A proline stands at the head of a helix, just past a loop lysine and a turn away from exposed hydrophobic side chains. It marks a binding site on an ArsR/SmtB family transcription factor from Pseudonocardiaceae, and the binder is a 125-residue nanobody. The complexes are models, and every binding outcome is a prediction drawn from them, with nothing measured.

Target: MHDAMLAPERAIMTGMDAMRDDLLNRTDVFKALSDPVRLDLLVRIAAVDEISCTDLVADADVTASTVSYHVKILKAAELVAVRKQGRNYHYAAKPAALIEIAALLNLLATTKPARRTKHAA

Starting nanobody: QVQLQESGGGLVQAGGSLRLSCAASGRTFSIKAMGWFRKAPGKEREFVAAIDLRDGEAYYADSVKGRFAFSRDNAKNTVYLQMNSLKPEDTAVYYCVALSIKARGRYSVDLTLYWGQGTQVTVSS

Modelled complex:
């Protein structure tokens, strides 16, 4: 497999199978990102080091219950961390799940099947 | 712009250990996570590990969990991948990756990936 396997079909299938498996293992992240309100909240959280629930409610013009609902989903996908300070909640992004997904999508977008010669490489 | 400098690759016998390093320099304020991918011959790059730079939590591909340990130097934009119990199938070029997240106005962020040059790890049987 690692040196003399020049059978492009098997090599492509092995590479695409590994990439497909990696992407399928992260459907929780894709589901978490699929809601427009939730994505907007994630973007606002990610744009700063940490944001209070009060500020997020004011900035995004949504209710506190809306924020709580969506942040629970983001937290379950490990996209945000929640820090409780007494009765106050603070949110920060956890971009390690994002780096995995972003890199996999980047590689998917730039990877060519072995048979395709249009891309010069 | 961000530059990633990798080091620590080399040749090792199966069962051995190596420690990879990746230092980020340049405009690093917006770097929020770093990770490692690897490319073995005949395969595409695959995920190995990632670390959240705010809280230091690390995440691993199943194939390396328990054998690799990802860490960082809190005072520097440098991360480390300790690779233990190495196997021939760990042979690959290891690439450091960094994710930058910057706000671009009210409703968008600028996501940028930076890739290192790669460092060869070869595990002989």
């Amino acid at each position: 497999m690692h040196d003399a396997m020049l059978a492009p079909e098997r090599a492509i299938m092995t590479g695409m199978d590994a990439m497909r498996d990696d992407l399928l293992n992260r459907t929780d992240v894709f589901k978490a990102l699929s809601d427009p309100v939730r994505l907007d909240l994630l973007v606002r959280i990610a744009a700063v080091d940490e944001i209070s629930c009060t500020d997020l409610v004011a900035d995004a013009d949504v209710t506190a219950s809306t924020v709580s609902y969506h942040v629970k989903i983001l937290k379950a996908a490990e996209l945000v961390a929640v820090r409780k300070q007494g009765r106050n909640y603070h949110y920060a992004a956890k971009p390690a799940a994002l780096i995995e997904i972003a890199a996999l999508l980047n590689l998917l977008a730039t990877t060519k099947p072995a048979r395709r010669t249009k891309h010069a490489a | 712009q961000v530059q990633l400098q990798e080091s620590g690759g080399g040749l090792v016998q199966a069962g051995g250990s190596l420690r990879l390093s990746c230092a980020a320099s340049g405009r690093t304020f917006s770097i929020k996570a770093m990770g490692w991918f690897r490319k073995a011959p005949g395969k595409e790059r695959e995920f190995v590990a990632a670390i959240d730079l705010r809280d230091g939590e690390a995440y691993y591909a199943d194939s390396v969990k328990g054998r690799f340990a990802f860490s960082r130097d809190n005072a520097k934009n440098t991360v480390y991948l300790q690779m233990n119990s190495l196997k021939p199938e760990d042979t690959a070029v290891y690439y450091c990756v960094a994710l930058s997240i910057k706000a671009r106005g009210r409703y968008s962020v600028d996501l940028t990936l930076y890739w290192g040059q790669g460092t060869q790890v070869t595990v002989s049987s």

Numbering runs sequentially along each chain, not by an antibody scheme. Each trial makes substitutions in the best nanobody so far, called the parent sequence, and is compared with it.

The first trial is Asp52→Leu/Ser108→Arg. Asp52 in CDR2 grazes target residues Ala93 to Ala96, and Ser108 in CDR3 brushes the target's Val43. Predicted binding is greatly reduced. The variant has no reliable pose, so neither substitution can be singled out.

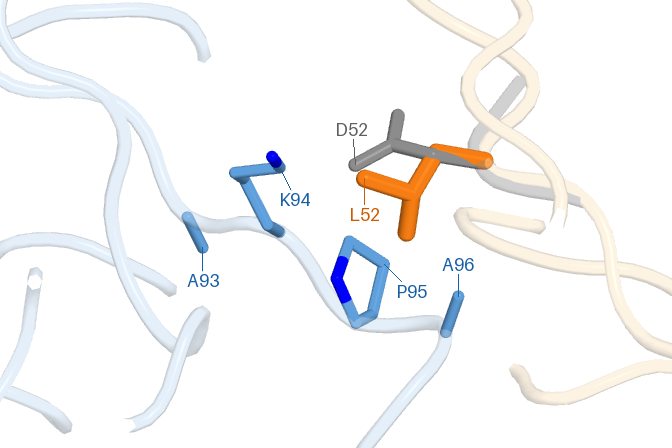
Asp52→Leu laid onto the parent's pose near target Ala93, Lys94, Pro95 and Ala96, with the old side chain gray, the new one orange and target residues blue. These views use one predicted model apiece and draw its polar contacts as dashes; the text goes by what most predictions agree on, which may be fewer bonds.

In Leu99→Ala/Arg106→Gln, both in CDR3, the leucine rests against target Leu98 and Ile99, while the arginine skims target Arg44 and Asp59. This binder is predicted to bind more weakly than the parent. Alanine keeps only the Ile99 contact, and glutamine finds no steady partner. A shorter hydrophobic reach and a lost charge could both contribute.

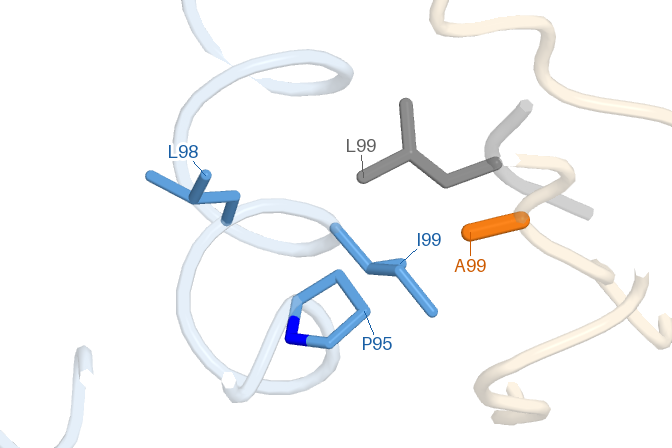
Leu99→Ala beside target Pro95, Leu98 and Ile99.

Next comes Tyr59→Pro/Arg106→Lys. Tyr59 in CDR2 hydrogen-bonds to target Lys94 and lies against Ala96, and Arg106 has its faint contacts with target Arg44 and Asp59. The substitutions are expected to boost affinity greatly. Proline gives up the hydrogen bond but keeps the Ala96 contact, while lysine forms a salt bridge with target Asp59. That charge pair may explain the gain, though proline's share is unknown. Both are carried forward.

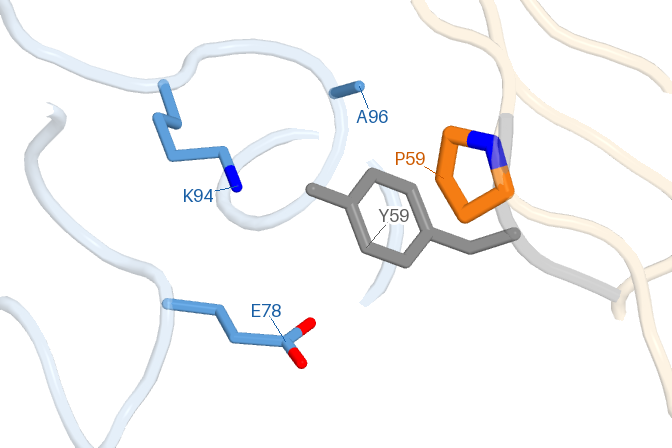
Tyr59→Pro near target Glu78, Lys94 and Ala96.

Pro59→Asp/Ile101→Asn replaces the proline on target Ala96 and a CDR3 isoleucine that lightly touches target Ala46, Pro95 and Leu98. The models give a large loss in affinity relative to the parent. No dependable pose emerges, perhaps because two polar groups now face nonpolar surface.

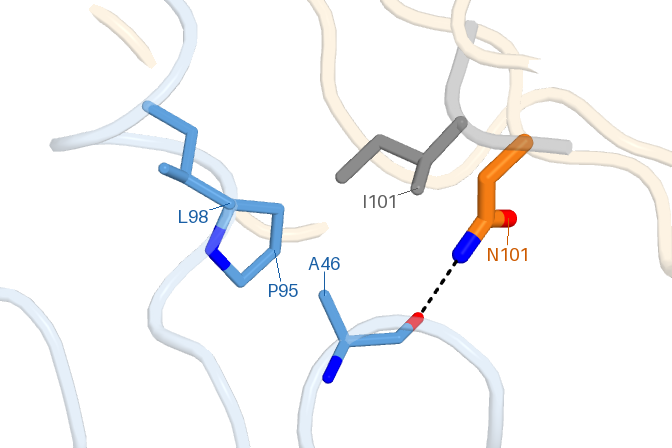
Ile101→Asn with target Ala46, Pro95 and Leu98.

Ser108→Ile enlarges the serine that brushes target Val43. The variant shows much poorer predicted binding. Isoleucine does reach target Val43, Ala46 and Ala47, but the binder's Tyr107 loses target Arg44 and its Val109 loses Ala47. The added bulk seems to displace its neighbors.

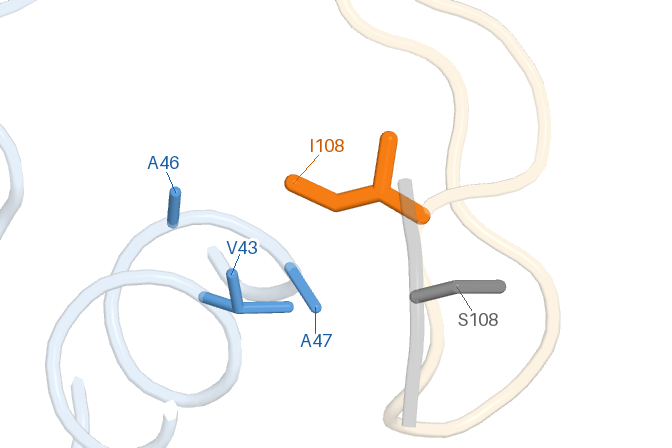
Ser108→Ile with target Val43, Ala46 and Ala47.

Ala50→Gly/Ser108→Asp alters a CDR2 alanine seated on target Ala96, along with the same serine near Val43. Computed binding falls sharply. Neither new residue holds a steady contact. Glycine removes a packing methyl group, and aspartate brings a charge toward nonpolar surface, so either could be costly.

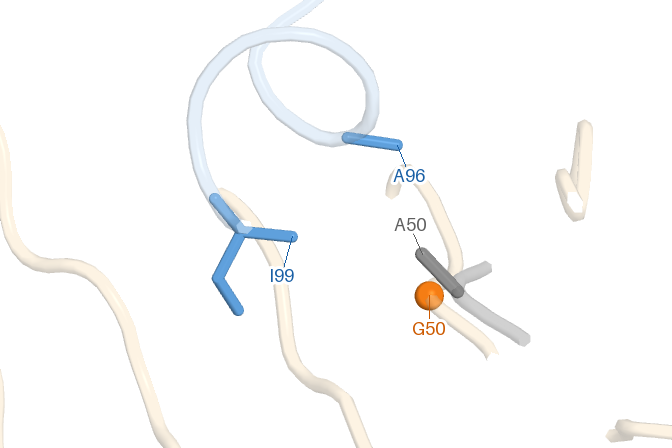
Ala50→Gly near target Ala96 and Ile99.

With Ala50→Phe/Tyr107→Thr, the old residues lie against target Ala96 and Arg44 respectively. This binder is predicted to bind far more weakly. Phenylalanine meets target Ile99 and Glu100, while the binder's framework Phe47 loses Glu100, which suggests crowding. Threonine only grazes target Val43 and Arg44.

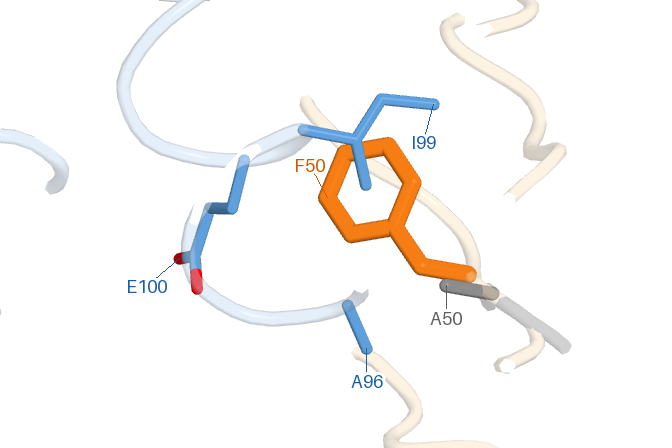
Ala50→Phe with target Ala96, Ile99 and Glu100.

Asp52→Val/Leu113→His changes the aspartate, now resting on target Pro95, and a CDR3 leucine that covers target Ala102, Ala103 and Asn106. The pair is expected to cut affinity severely. The models settle on no trustworthy pose. Polar histidine may suit the alanine patch poorly, but valine could also be responsible.

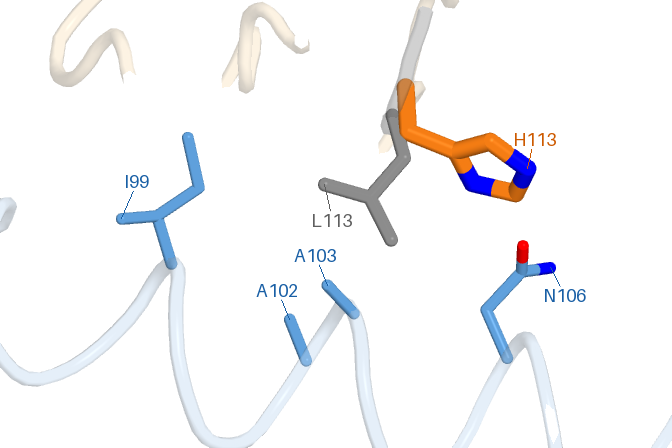
Leu113→His laid onto the parent's pose near target Ile99, Ala102, Ala103 and Asn106.

In Ala33→Gly/Asp52→Asn, the CDR1 alanine sits against target Pro95 and Ile99, and the aspartate against Pro95. The prediction is a loss in affinity. Asparagine contacts target Lys94 through Ala96 and hydrogen-bonds to the Ala96 backbone. However, glycine keeps little of alanine's contact, and the binder's Val97 loses target Ile99. The new polar contacts may not repay the lost packing.

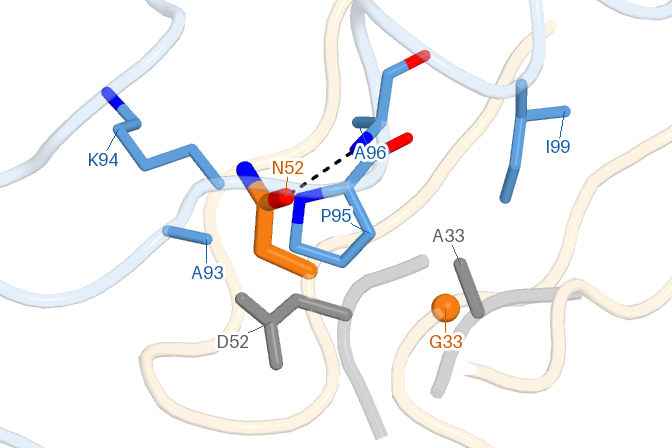
Ala33→Gly/Asp52→Asn with target Ala93, Lys94, Pro95, Ala96 and Ile99.

Ile101→Val trims one carbon from the side chain that skims target Ala46, Pro95 and Leu98. The variant shows far poorer modeled binding. Valine retains only a faint touch on Ala46. Isoleucine may span a gap between two target helices, though such light contacts hardly explain so large a drop.

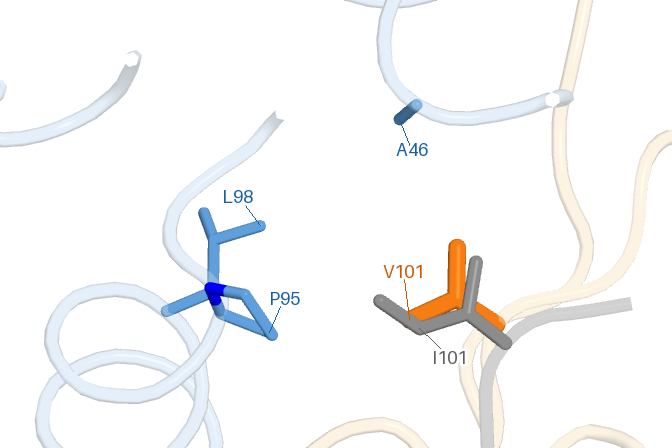
Ile101→Val with target Ala46, Pro95 and Leu98.

Gly35→Ser/Glu57→Asp involves a CDR1 glycine just within reach of target Ile99 and a CDR2 glutamate salt-bridged to target Lys94. Predicted binding improves. Serine rests against Ile99, and aspartate keeps the bridge despite approaching the like-charged target Glu78. The binder's Phe47 also gains a backbone hydrogen bond to target Asp22. Filling the space beside Ile99 may help, but the two substitutions are not tested apart. Both join the parent sequence.

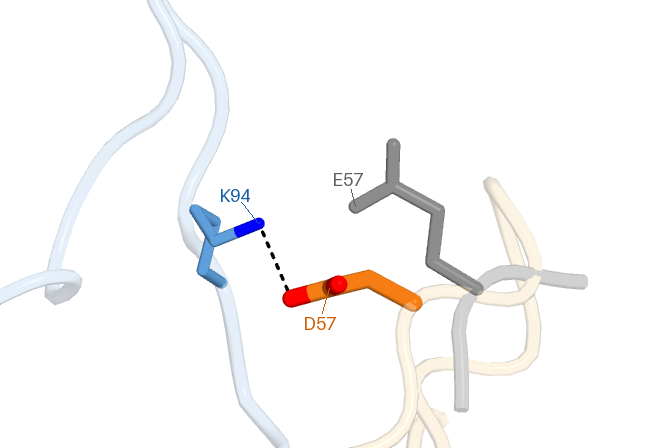
Glu57→Asp with target Lys94.

Tyr107→Gln replaces the CDR3 ring lying against target Arg44. This binder is computed to bind more strongly than the parent. Glutamine keeps that contact, so a ring appears unnecessary. A long, flexible polar side chain may suit an arginine neighbor, though the contacts do not explain the gain. It is carried forward.

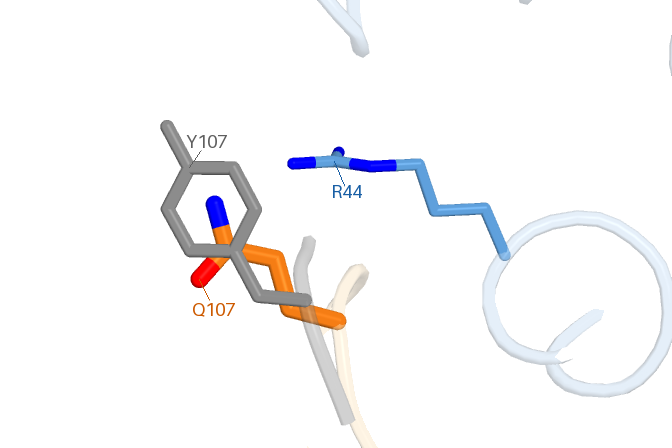
Tyr107→Gln with target Arg44.

In Arg54→Thr/Val109→Phe, the CDR2 arginine grazes target Ala81, Ala92 and Ala93, and the CDR3 valine nestles among target Val43, Ala46 and Ala47. Affinity is expected to drop steeply. Threonine has no steady contact, phenylalanine keeps only Val43, and the binder's Ala103 loses target Ala47. The ring may be too large for this patch.

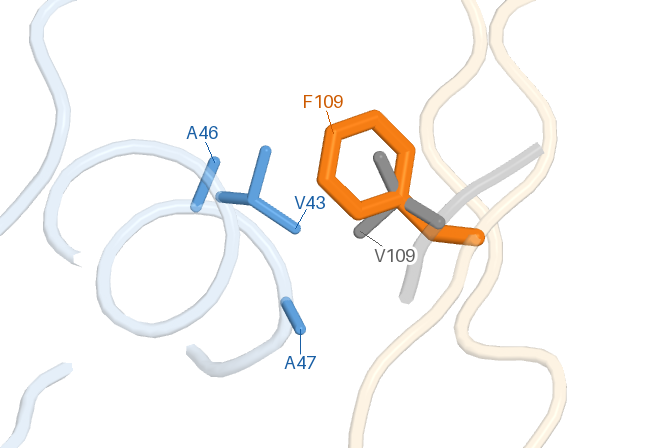
Val109→Phe with target Val43, Ala46 and Ala47.

Lys32→Phe changes a CDR1 lysine that forms a salt bridge with target Asp49 and leans on Pro95. The models give a large loss in affinity. Phenylalanine preserves the Pro95 contact but cannot pair with Asp49, which points to the charge as the important feature.

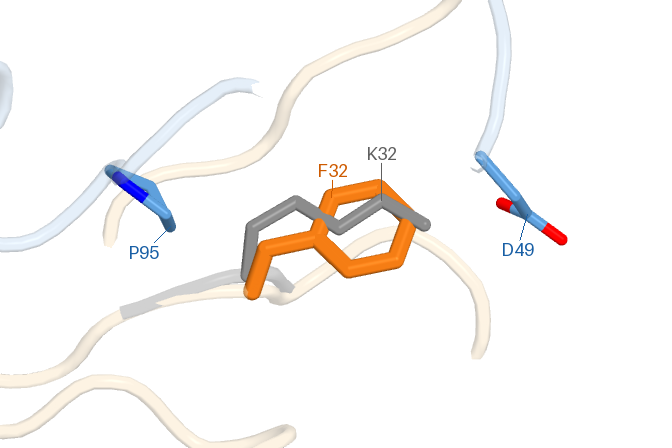
Lys32→Phe with target Asp49 and Pro95.

Met34→Ile/Leu113→Asn alters a CDR1 methionine at the edge of target Ile99 and the leucine on target Ala102, Ala103 and Asn106. The variant shows poorer predicted binding. Neither replacement holds a contact, and the pose shifts so that target Ile99 trades the binder's Ala33 and Ser35 for framework Phe37 and Phe47. Losing the leucine may remove an anchor.

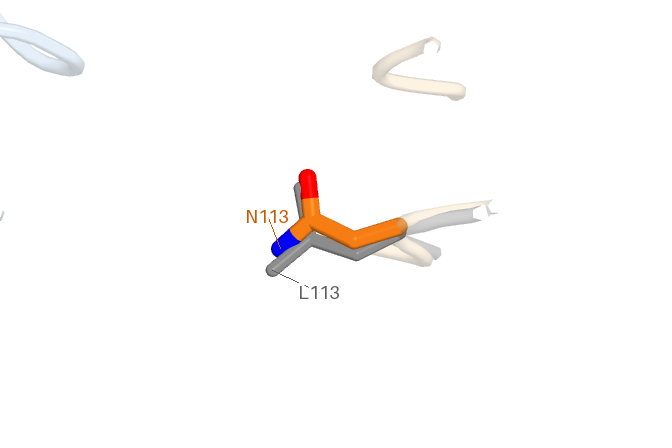
Leu113→Asn with the parent laid onto the new pose, where no target residue is close enough to draw.

In Leu99→Ile/Gln107→Leu, the leucine touches target Leu98 and Ile99, and the glutamine lies along target Arg44. Computed binding is reduced. Isoleucine loses Leu98, as alanine did, and the new leucine only skims target Val43 and Arg44. Side-chain shape may matter here as well as hydrophobicity.

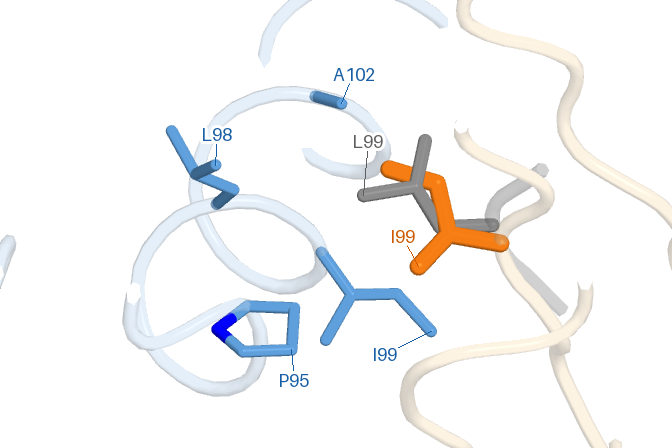
Leu99→Ile with target Pro95, Leu98, Ile99 and Ala102.

Ala50→Val/Pro59→Phe enlarges two residues that both sit on target Ala96. This binder is predicted to bind much more weakly. Both keep that contact, and valine adds target Ile99, so the contacts offer no clear explanation. Crowding is one possibility.

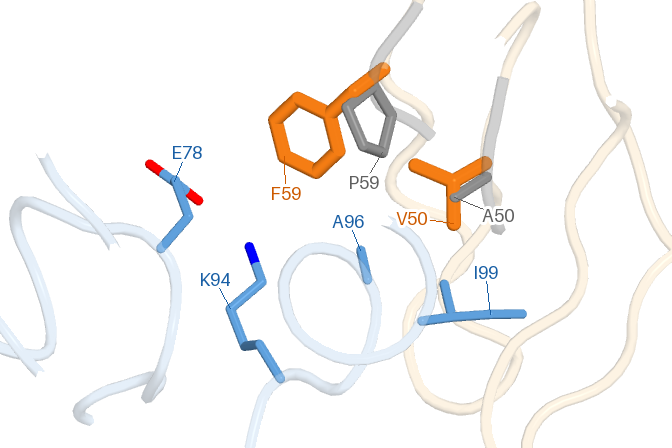
Ala50→Val/Pro59→Phe with target Glu78, Lys94, Ala96 and Ile99.

Leu99→Arg/Ile101→Lys replaces the leucine on target Leu98 and Ile99 and the isoleucine near target Ala46, Pro95 and Leu98. The pair is expected to lower affinity greatly. Arginine keeps only Ile99, and lysine hydrogen-bonds to the backbone of target Ala46 and Val48. The pose shifts, pulling the binder's Ala33 and Ser35 off target Ile99. Two charges probably fit badly against this hydrophobic surface.

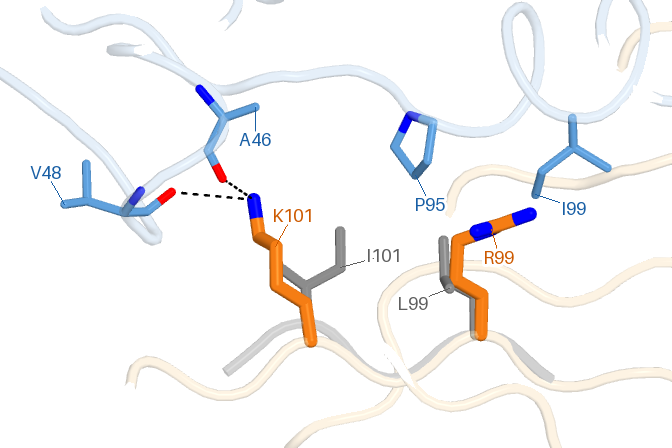
Leu99→Arg/Ile101→Lys with target Ala46, Val48, Pro95 and Ile99, the parent laid onto the new pose.

The best design carries Gly35→Ser/Glu57→Asp/Tyr59→Pro/Arg106→Lys/Tyr107→Gln. Its interface is modeled with confidence, and it is predicted to bind far better than the starting nanobody.

Final nanobody: QVQLQESGGGLVQAGGSLRLSCAASGRTFSIKAMSWFRKAPGKEREFVAAIDLRDGDAPYADSVKGRFAFSRDNAKNTVYLQMNSLKPEDTAVYYCVALSIKARGKQSVDLTLYWGQGTQVTVSS

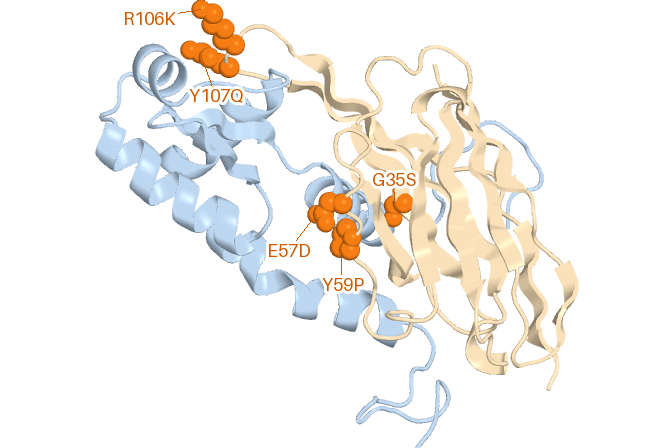
The final complex, with the target pale blue, the binder pale orange and side chains that differ from the start as orange spheres.

The predictions favor a binder that covers the target helix from Pro95 to Leu107 with closely fitted, mostly nonpolar side chains. On the binder, that means small residues at 33, 35 and 50, proline at 59, and leucines at 99 and 113, with Val97 on target Ile99 and framework Phe37 and Trp115 on target Ala103 and Leu107. Toward the target's Val43 to Ala47 stretch, they favor the binder's Ile101, Gln107, a small Ser108 and a compact Val109.

Charge is favored where it has a partner: binder Lys32 with target Asp49, and binder Asp57 with target Lys94. The binder's Lys106 also arrives with a predicted gain, though its bridge to target Asp59 is not among the final model's main contacts. The models argue against shortening binder Ile101, enlarging Ser108 or removing the charge of Lys32. Less directly, since those substitutions come in pairs, they discourage glycine at 33 or 50, bulk at 50 or 109, and polar groups in place of the hydrophobic residues at 99, 101 and 113.